Reading a nanobody interface with DksA

The target is the RNA polymerase-binding transcription factor DksA from Myxococcia: MNVRETERFRRILAAQLETLVGQGERAVHEMADAEGGGEVAIPDPNDRATAEERRNWALRLRDRDRRLLGKVQAALARLDAGTFGTCTSCGAPISAARLRARPVTDLCIACKTEAERVERPR

The starting binder is a nanobody (VHH): DVQLQESGGGLVQAGGSLRLSCAASGSSISDYNGGWWRQAPGKEREFVARISSSGETNLADSVKGRFTISIDSAENTLALQMNRLKPEDTAVYYCFAARLGAYWGQGTQVTVSS

A model of the two together, with the target as the first chain:
């Protein structure tokens, strides 16, 4: 992978990081609003149930966003270390096509396939 | 965890030979997929060679026929024999060991003068 391609991936991942940070800040703000001390009486049970659904949804988004954020940060660290595009399981090159499809991947297709086979033994 | 330390780098004339060694500690190197990547000035790190835990080897096209990778289980070392060196082989050479994550050495400089 050449320098031009590496800089393209750096820009893609940096932009993704900025988006995820912004989503995280909004999610924290939304949780703070939902937990606000203003104990306004909820006029009907549907409003209360809707608030619980929004809280549960926000919690699930935070967990998914957190996992993706970790992957983006790890991919950027690999770029800084010069190890981006090296399979962390076998040390072989990860194809440019695979990296374009999933910039956060740290496994070549062979090792990814083997990892999925072990998780699903039959 | 495994810790890796490269040695054997240096200055060599074009057409010459050099043998890099990667000493492993903390674990047996033969339990890992081992190998070498290199980084020339102003370029990205590129694949050189690997040897799987089962002994299968792969080399980059640019070094096939000139470089050989091997494991010495008794000395717990990974080796890269480099023959018919070219100025284009000038780089910092990093060894790695990979299984459920990758471990890297600090690198050793190889300089091939024309």

Residues are numbered sequentially along each chain, not by an antibody scheme. The site is mainly a target loop running from G82 to P93, with V3, T6 and A81 on nearby helices. The binder's CDR3 lies along target T88 to G91, flanked by N33 of CDR1, R50 of CDR2 and several framework residues. All structures and outcomes here come from computation, not experiment. Every swap is in the binder, and the starting design is the first running best.

Variant 1. R50->L replaces a CDR2 arginine resting on target A92, and G101->R replaces a CDR3 glycine whose backbone hydrogen-bonds to that of target T88. Relative to the running best, the pair is predicted to strongly disfavor complex formation. No reliable pose emerges. Glycine may allow a backbone shape that arginine resists, though either swap could be responsible.

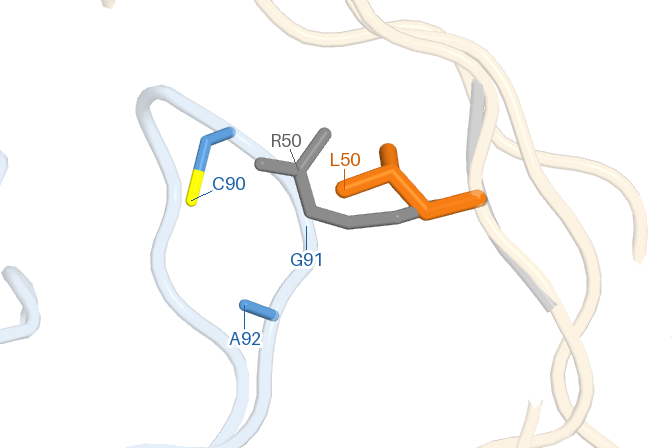
R50->L overlaid on the earlier pose near target C90, G91 and A92, with the old side chain gray, the new one orange and target residues blue. Here and below, any dashes link polar atoms that lie close in one sampled model; the text goes by what most predictions agree on, which may be fewer bonds.

Variant 2. The swaps are N33->K, F96->K and A102->P. N33 hydrogen-bonds to the target's S89 backbone and touches C90. In CDR3, F96 covers target G91, while A102 touches target T88 and pairs with its backbone. Predicted binding verdict: greatly worsened. The binder cannot be placed confidently. Proline lacks a backbone NH, and two lysines may suit this uncharged stretch poorly.

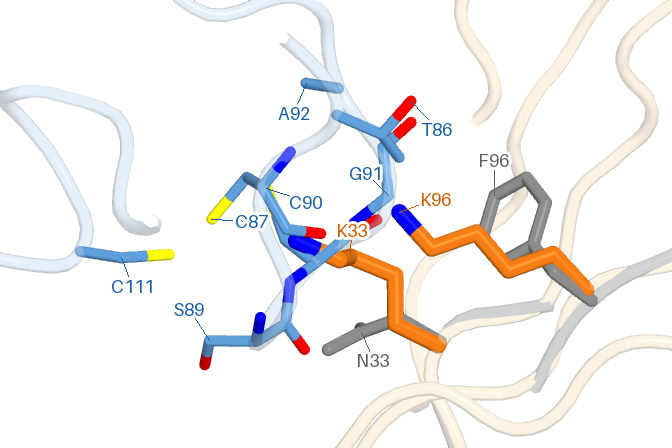
N33->K and F96->K overlaid on the earlier pose beside target S89 to A92.

Variant 3. R50->K, A98->Y and A102->S change the residues against target A92, S89 and C90, and T88, respectively. Together they sharply weaken predicted binding. The pose is uncertain. Tyrosine may be too large for the CDR3 space that A98 fills.

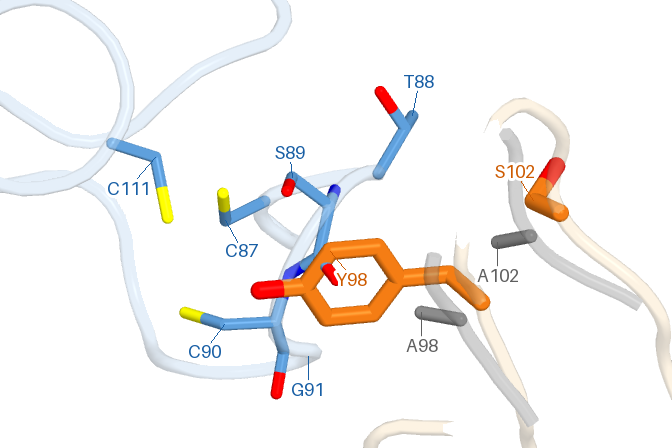
A98->Y and A102->S overlaid on the earlier pose along target C87 to G91.

Variant 4. N33->Y, F96->N and A102->S alter the partners of target S89 and C90, G91, and T88. The modelled binder probably holds the target much less tightly. No dependable contacts appear. Glycine leaves its backbone exposed for a flat ring to cover, and asparagine may be a poor substitute over target G91.

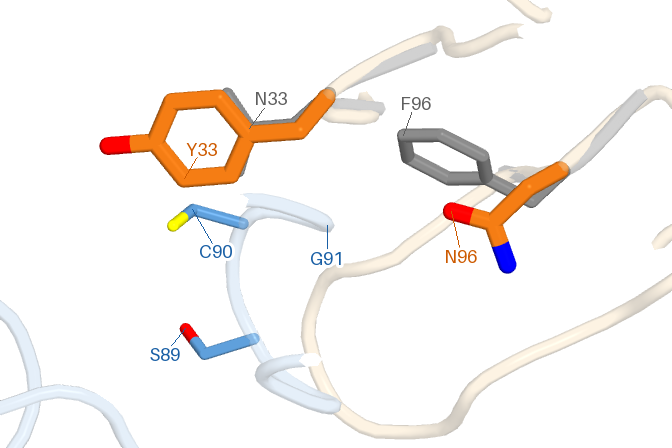
N33->Y and F96->N overlaid on the earlier pose near target S89, C90 and G91.

Variant 5. N33->V and A98->Y replace two residues that both touch target S89 and C90. Against the running best, they seem to disfavor the predicted complex. The drop is less severe than the earlier ones, yet the pose is again unresolved. Valine cannot make asparagine's side-chain hydrogen bond, and tyrosine may crowd the loop.

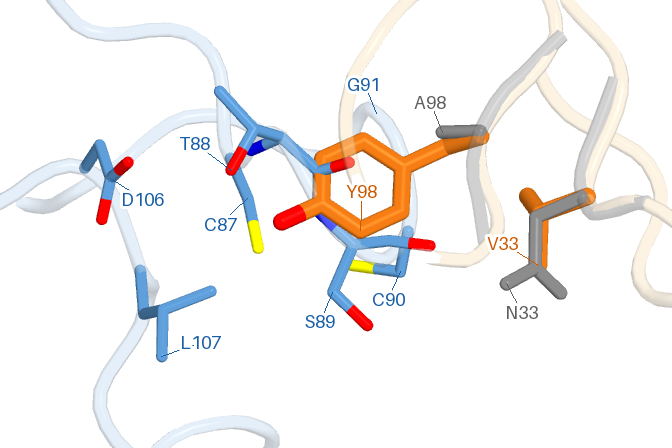
A98->Y and N33->V overlaid on the earlier pose beside target C87 to G91.

Variant 6. R50->F and F96->Q change the side chains lying on target A92 and G91. The computed verdict on binding: much worse. No trustworthy arrangement is found. An aromatic ring added at 50 apparently cannot make up for one removed at 96.

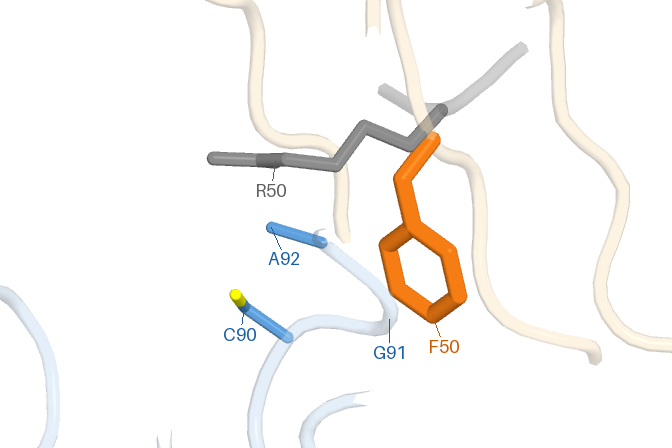
R50->F near target C90, G91 and A92.

Variant 7. N33->L, F96->D and G101->E alter the contacts with target S89 and C90, G91, and the T88 backbone. The trio is expected to weaken binding greatly. The binder finds no settled position. Carboxylates are costly to bury, and these target residues offer no positive charge in return.

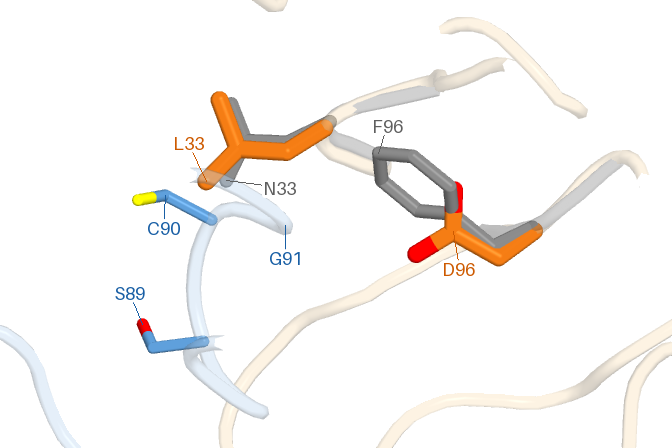
N33->L and F96->D overlaid on the earlier pose facing target S89, C90 and G91.

Variant 8. N33->G removes the side chain bonded to target S89, and A102->D replaces the methyl against target T88. The prediction is that the binder probably holds on far less tightly. Its placement is unclear. A lost hydrogen bond and a charge at a packing position are both plausible causes.

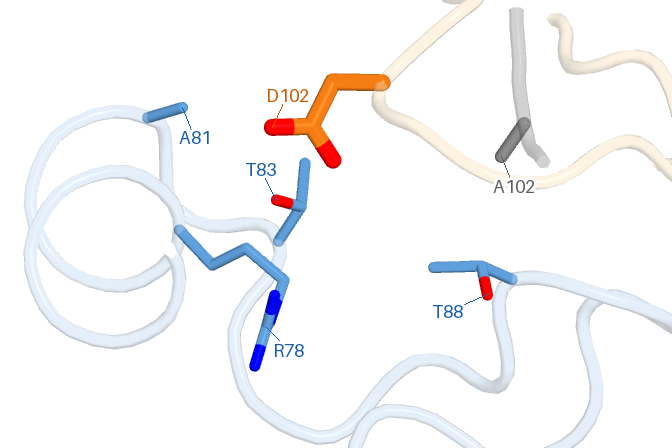
A102->D overlaid on the earlier pose among target R78, A81, T83 and T88.

Variant 9. N33->R, F96->I and G101->E change the residues meeting target S89 and C90, G91, and T88. Compared with the running best, they seem to strongly disfavor the modelled complex. No convincing pose results. Isoleucine is nonpolar but not flat, so shape may matter at 96, although the other swaps cloud that inference.

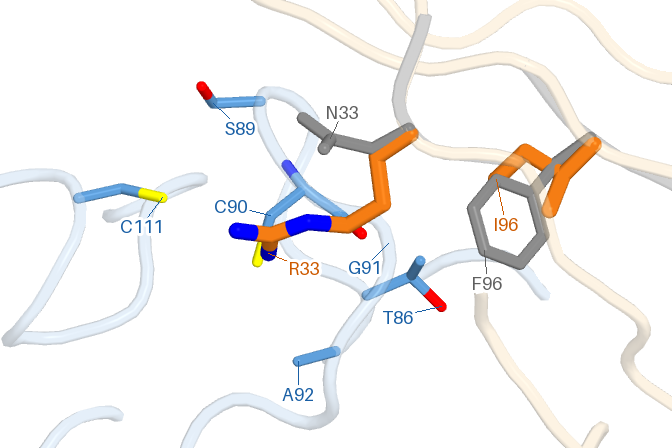
N33->R and F96->I overlaid on the earlier pose near target S89 to A92.

Variant 10. R99->A and G101->D change two CDR3 residues whose backbones hydrogen-bond to target S89 and T88, respectively. Predicted binding verdict: far poorer. The interface cannot be read reliably. Side chains influence loop shape, so a swap may disturb even bonds made by the backbone.

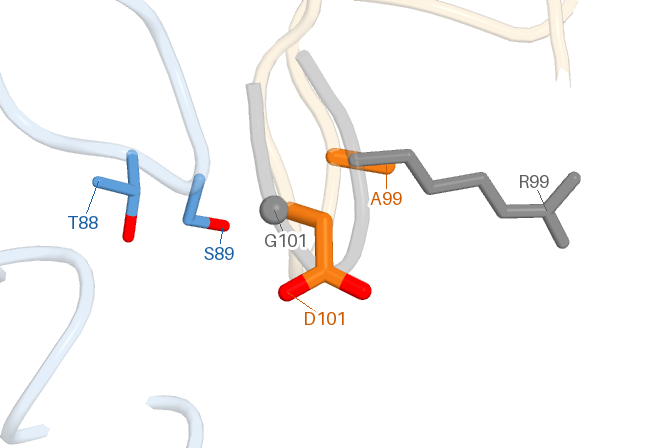
R99->A and G101->D overlaid on the earlier pose beside target T88 and S89.

Variant 11. R99->H and G101->R revisit those backbone partners of target S89 and T88. The pair greatly weakens computed binding. The pose remains in doubt. Variants with either charge at 101 have now lost ground, which suggests that losing glycine matters more than the sign of the charge.

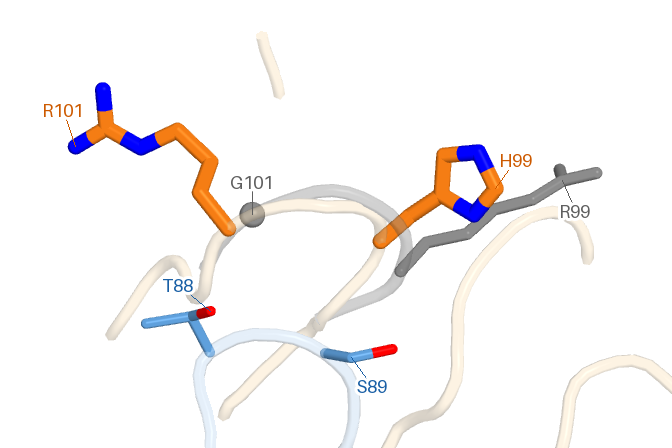
R99->H and G101->R next to target T88 and S89.

Variant 12. R50->K and F96->S shorten the side chains on target A92 and G91. In the model, this probably leaves the binder much more loosely attached. No credible pose forms. Lysine preserves the charge, but serine likely leaves a gap where the ring lay.

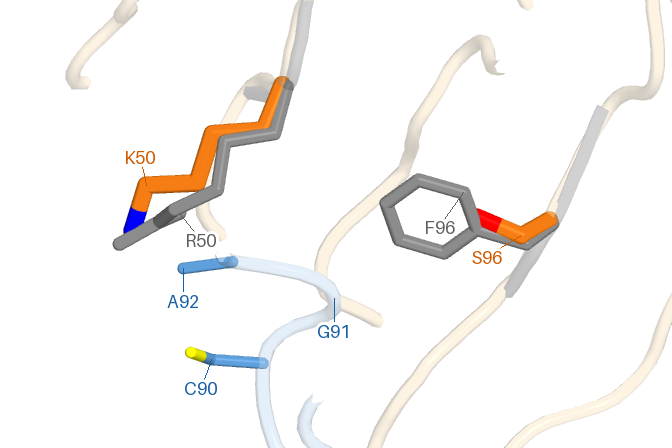
R50->K and F96->S overlaid on the earlier pose near target C90, G91 and A92.

Variant 13. R50->F, F96->W and R99->Y put new rings at the positions contacting target A92, G91 and S89. Relative to the running best, the set is predicted to heavily disfavor complex formation. The binder's position is undetermined. Aromatic character alone seems insufficient, perhaps because the added bulk does not fit.

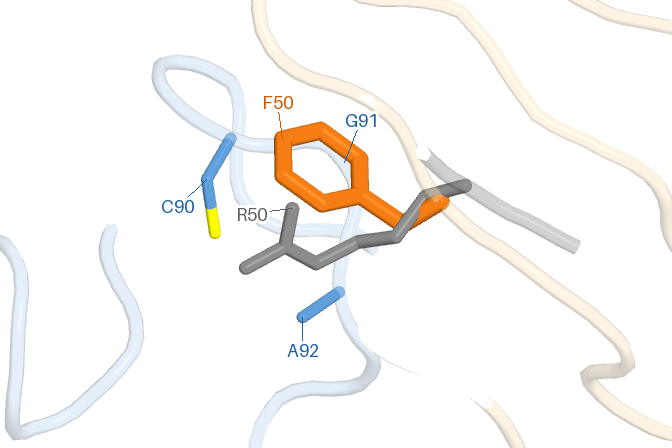
R50->F beside target C90, G91 and A92.

Variant 14. The swaps are N58->D in CDR2 and R99->K and L100->S in CDR3. R99 bonds to target S89 through its backbone, while N58 and L100 have no consistent target contact. Predicted binding verdict: improved. K99 keeps one of the two hydrogen bonds to S89, S100 grazes target T88, and D58 stays off the target. Framework E44 gains contact with target N2. These small shifts do not clearly explain the gain, though lysine's long, positive side chain may preserve the loop's shape. All three swaps carry forward into the new running best.

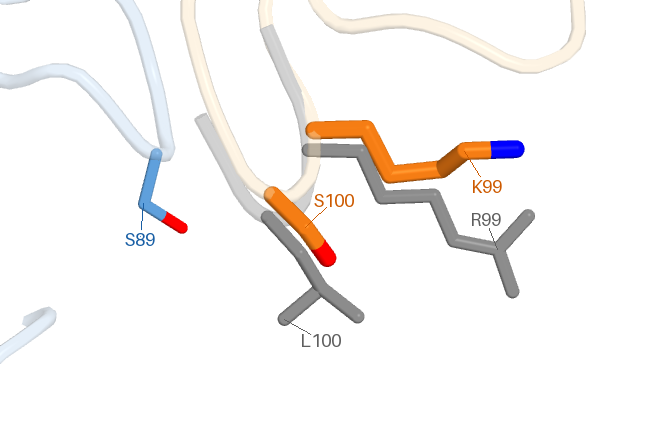
R99->K and L100->S near target S89.

Variant 15. N33->W and A98->Q enlarge the residues against target S89 and C90, and R50->L replaces the one on target A92. The combination is expected to weaken binding severely. No pose is dependable. As in the variants with Y98, the space beside target C90 may be too tight for extra bulk.

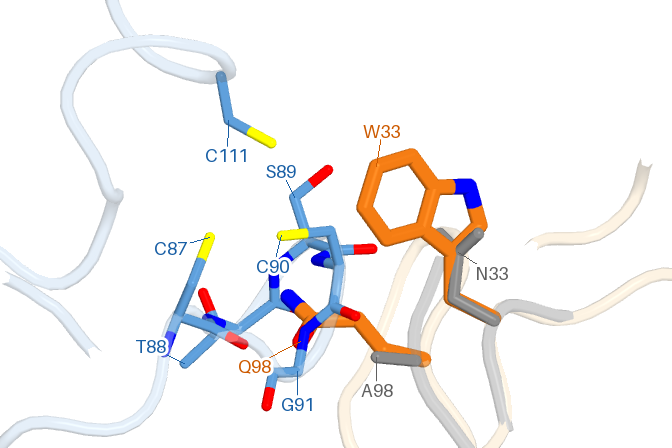
A98->Q and N33->W overlaid on the earlier pose along target C87 to G91.

Variant 16. R50->S shortens the residue on target A92, and G101->A adds a methyl to the backbone partner of target T88. The modelled binder probably grips far less tightly. Its contacts cannot be assigned with confidence. Serine may fall short of A92, or even a methyl may strain CDR3.

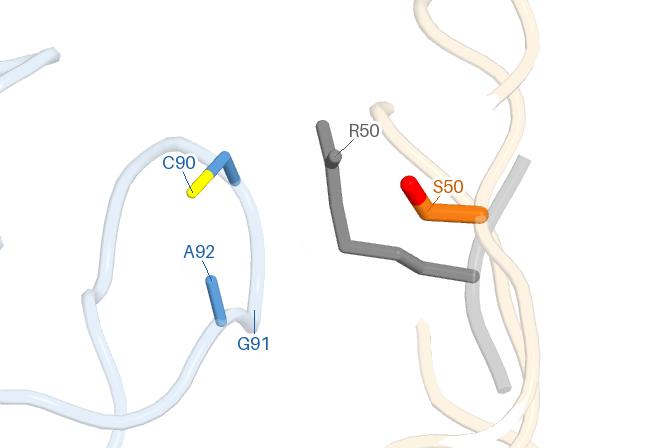
R50->S near target C90, G91 and A92.

Variant 17. S28->T changes a CDR1 residue with no lasting target contact, and A102->L enlarges one that touches target T88. Against the running best, the pair seems to favor the predicted complex. L102 now packs against both T86 and T88 of the target, T28 in the binder stays clear, and G101 loses its backbone bond to T88. Leucine plausibly covers the threonine methyl groups better than alanine, serine, proline or aspartate could, although its effect is not isolated. Both swaps join the running best.

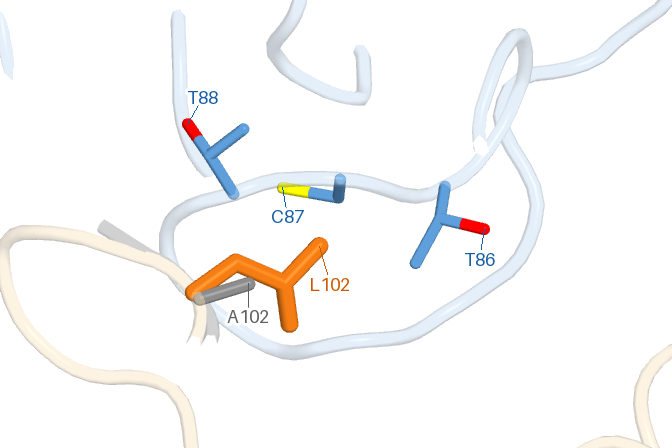
A102->L beside target T86, C87 and T88.

Variant 18. N33->L and F96->T replace the hydrogen-bond partner of target S89 and the ring over target G91. The computed verdict on binding: greatly worsened. No firm pose is obtained. Leucine is close to asparagine in size but lacks its polar amide, and threonine probably covers G91 poorly.

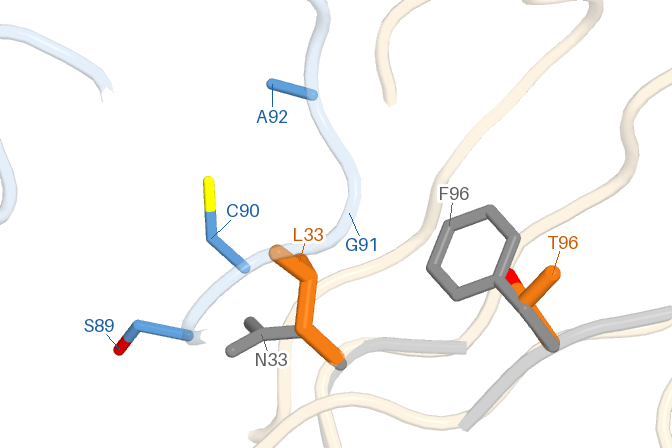
N33->L and F96->T overlaid on the earlier pose near target S89 to A92.

The overall best is variant 17, carrying S28->T, N58->D, R99->K, L100->S and A102->L: DVQLQESGGGLVQAGGSLRLSCAASGSTISDYNGGWWRQAPGKEREFVARISSSGETDLADSVKGRFTISIDSAENTLALQMNRLKPEDTAVYYCFAAKSGLYWGQGTQVTVSS

It is predicted to bind far better than the start, with moderate confidence in its interface. In this final model, K99 makes both backbone hydrogen bonds to target S89.

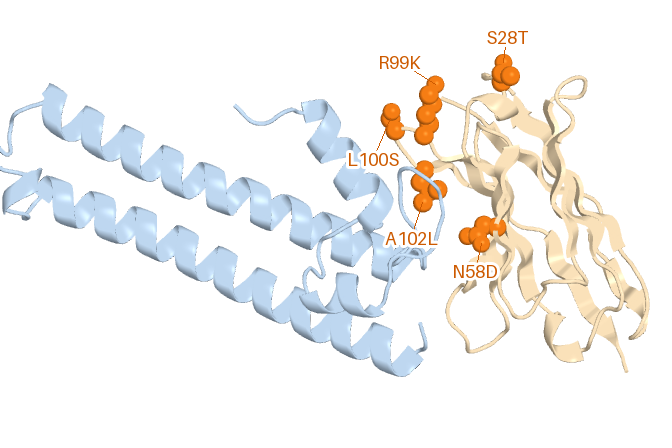
The final complex, with the target pale blue, the binder pale orange and side chains that differ from the start as orange spheres.

The predictions favor a close, largely uncharged fit to the target loop from T83 to P93. On the binder, that means a small amide at 33 to bond to the S89 backbone, phenylalanine at 96 over G91, alanine at 98 against S89 and C90, and arginine at 50 on A92. They also favor lysine or arginine at 99, glycine at 101, and leucine at 102 across T86 and T88. The framework, never varied here, supplies the rest: W37, F47 and W104 cover target T83, T86 and P93, W37 bonds to the G91 backbone, and E44 meets target N2, V3 and T6.

The predictions argue against bulk at 98, polar residues at 102, any side chain at 101, and replacing N33, R50 or F96. Since every swap came with others, these are patterns across variants rather than isolated effects.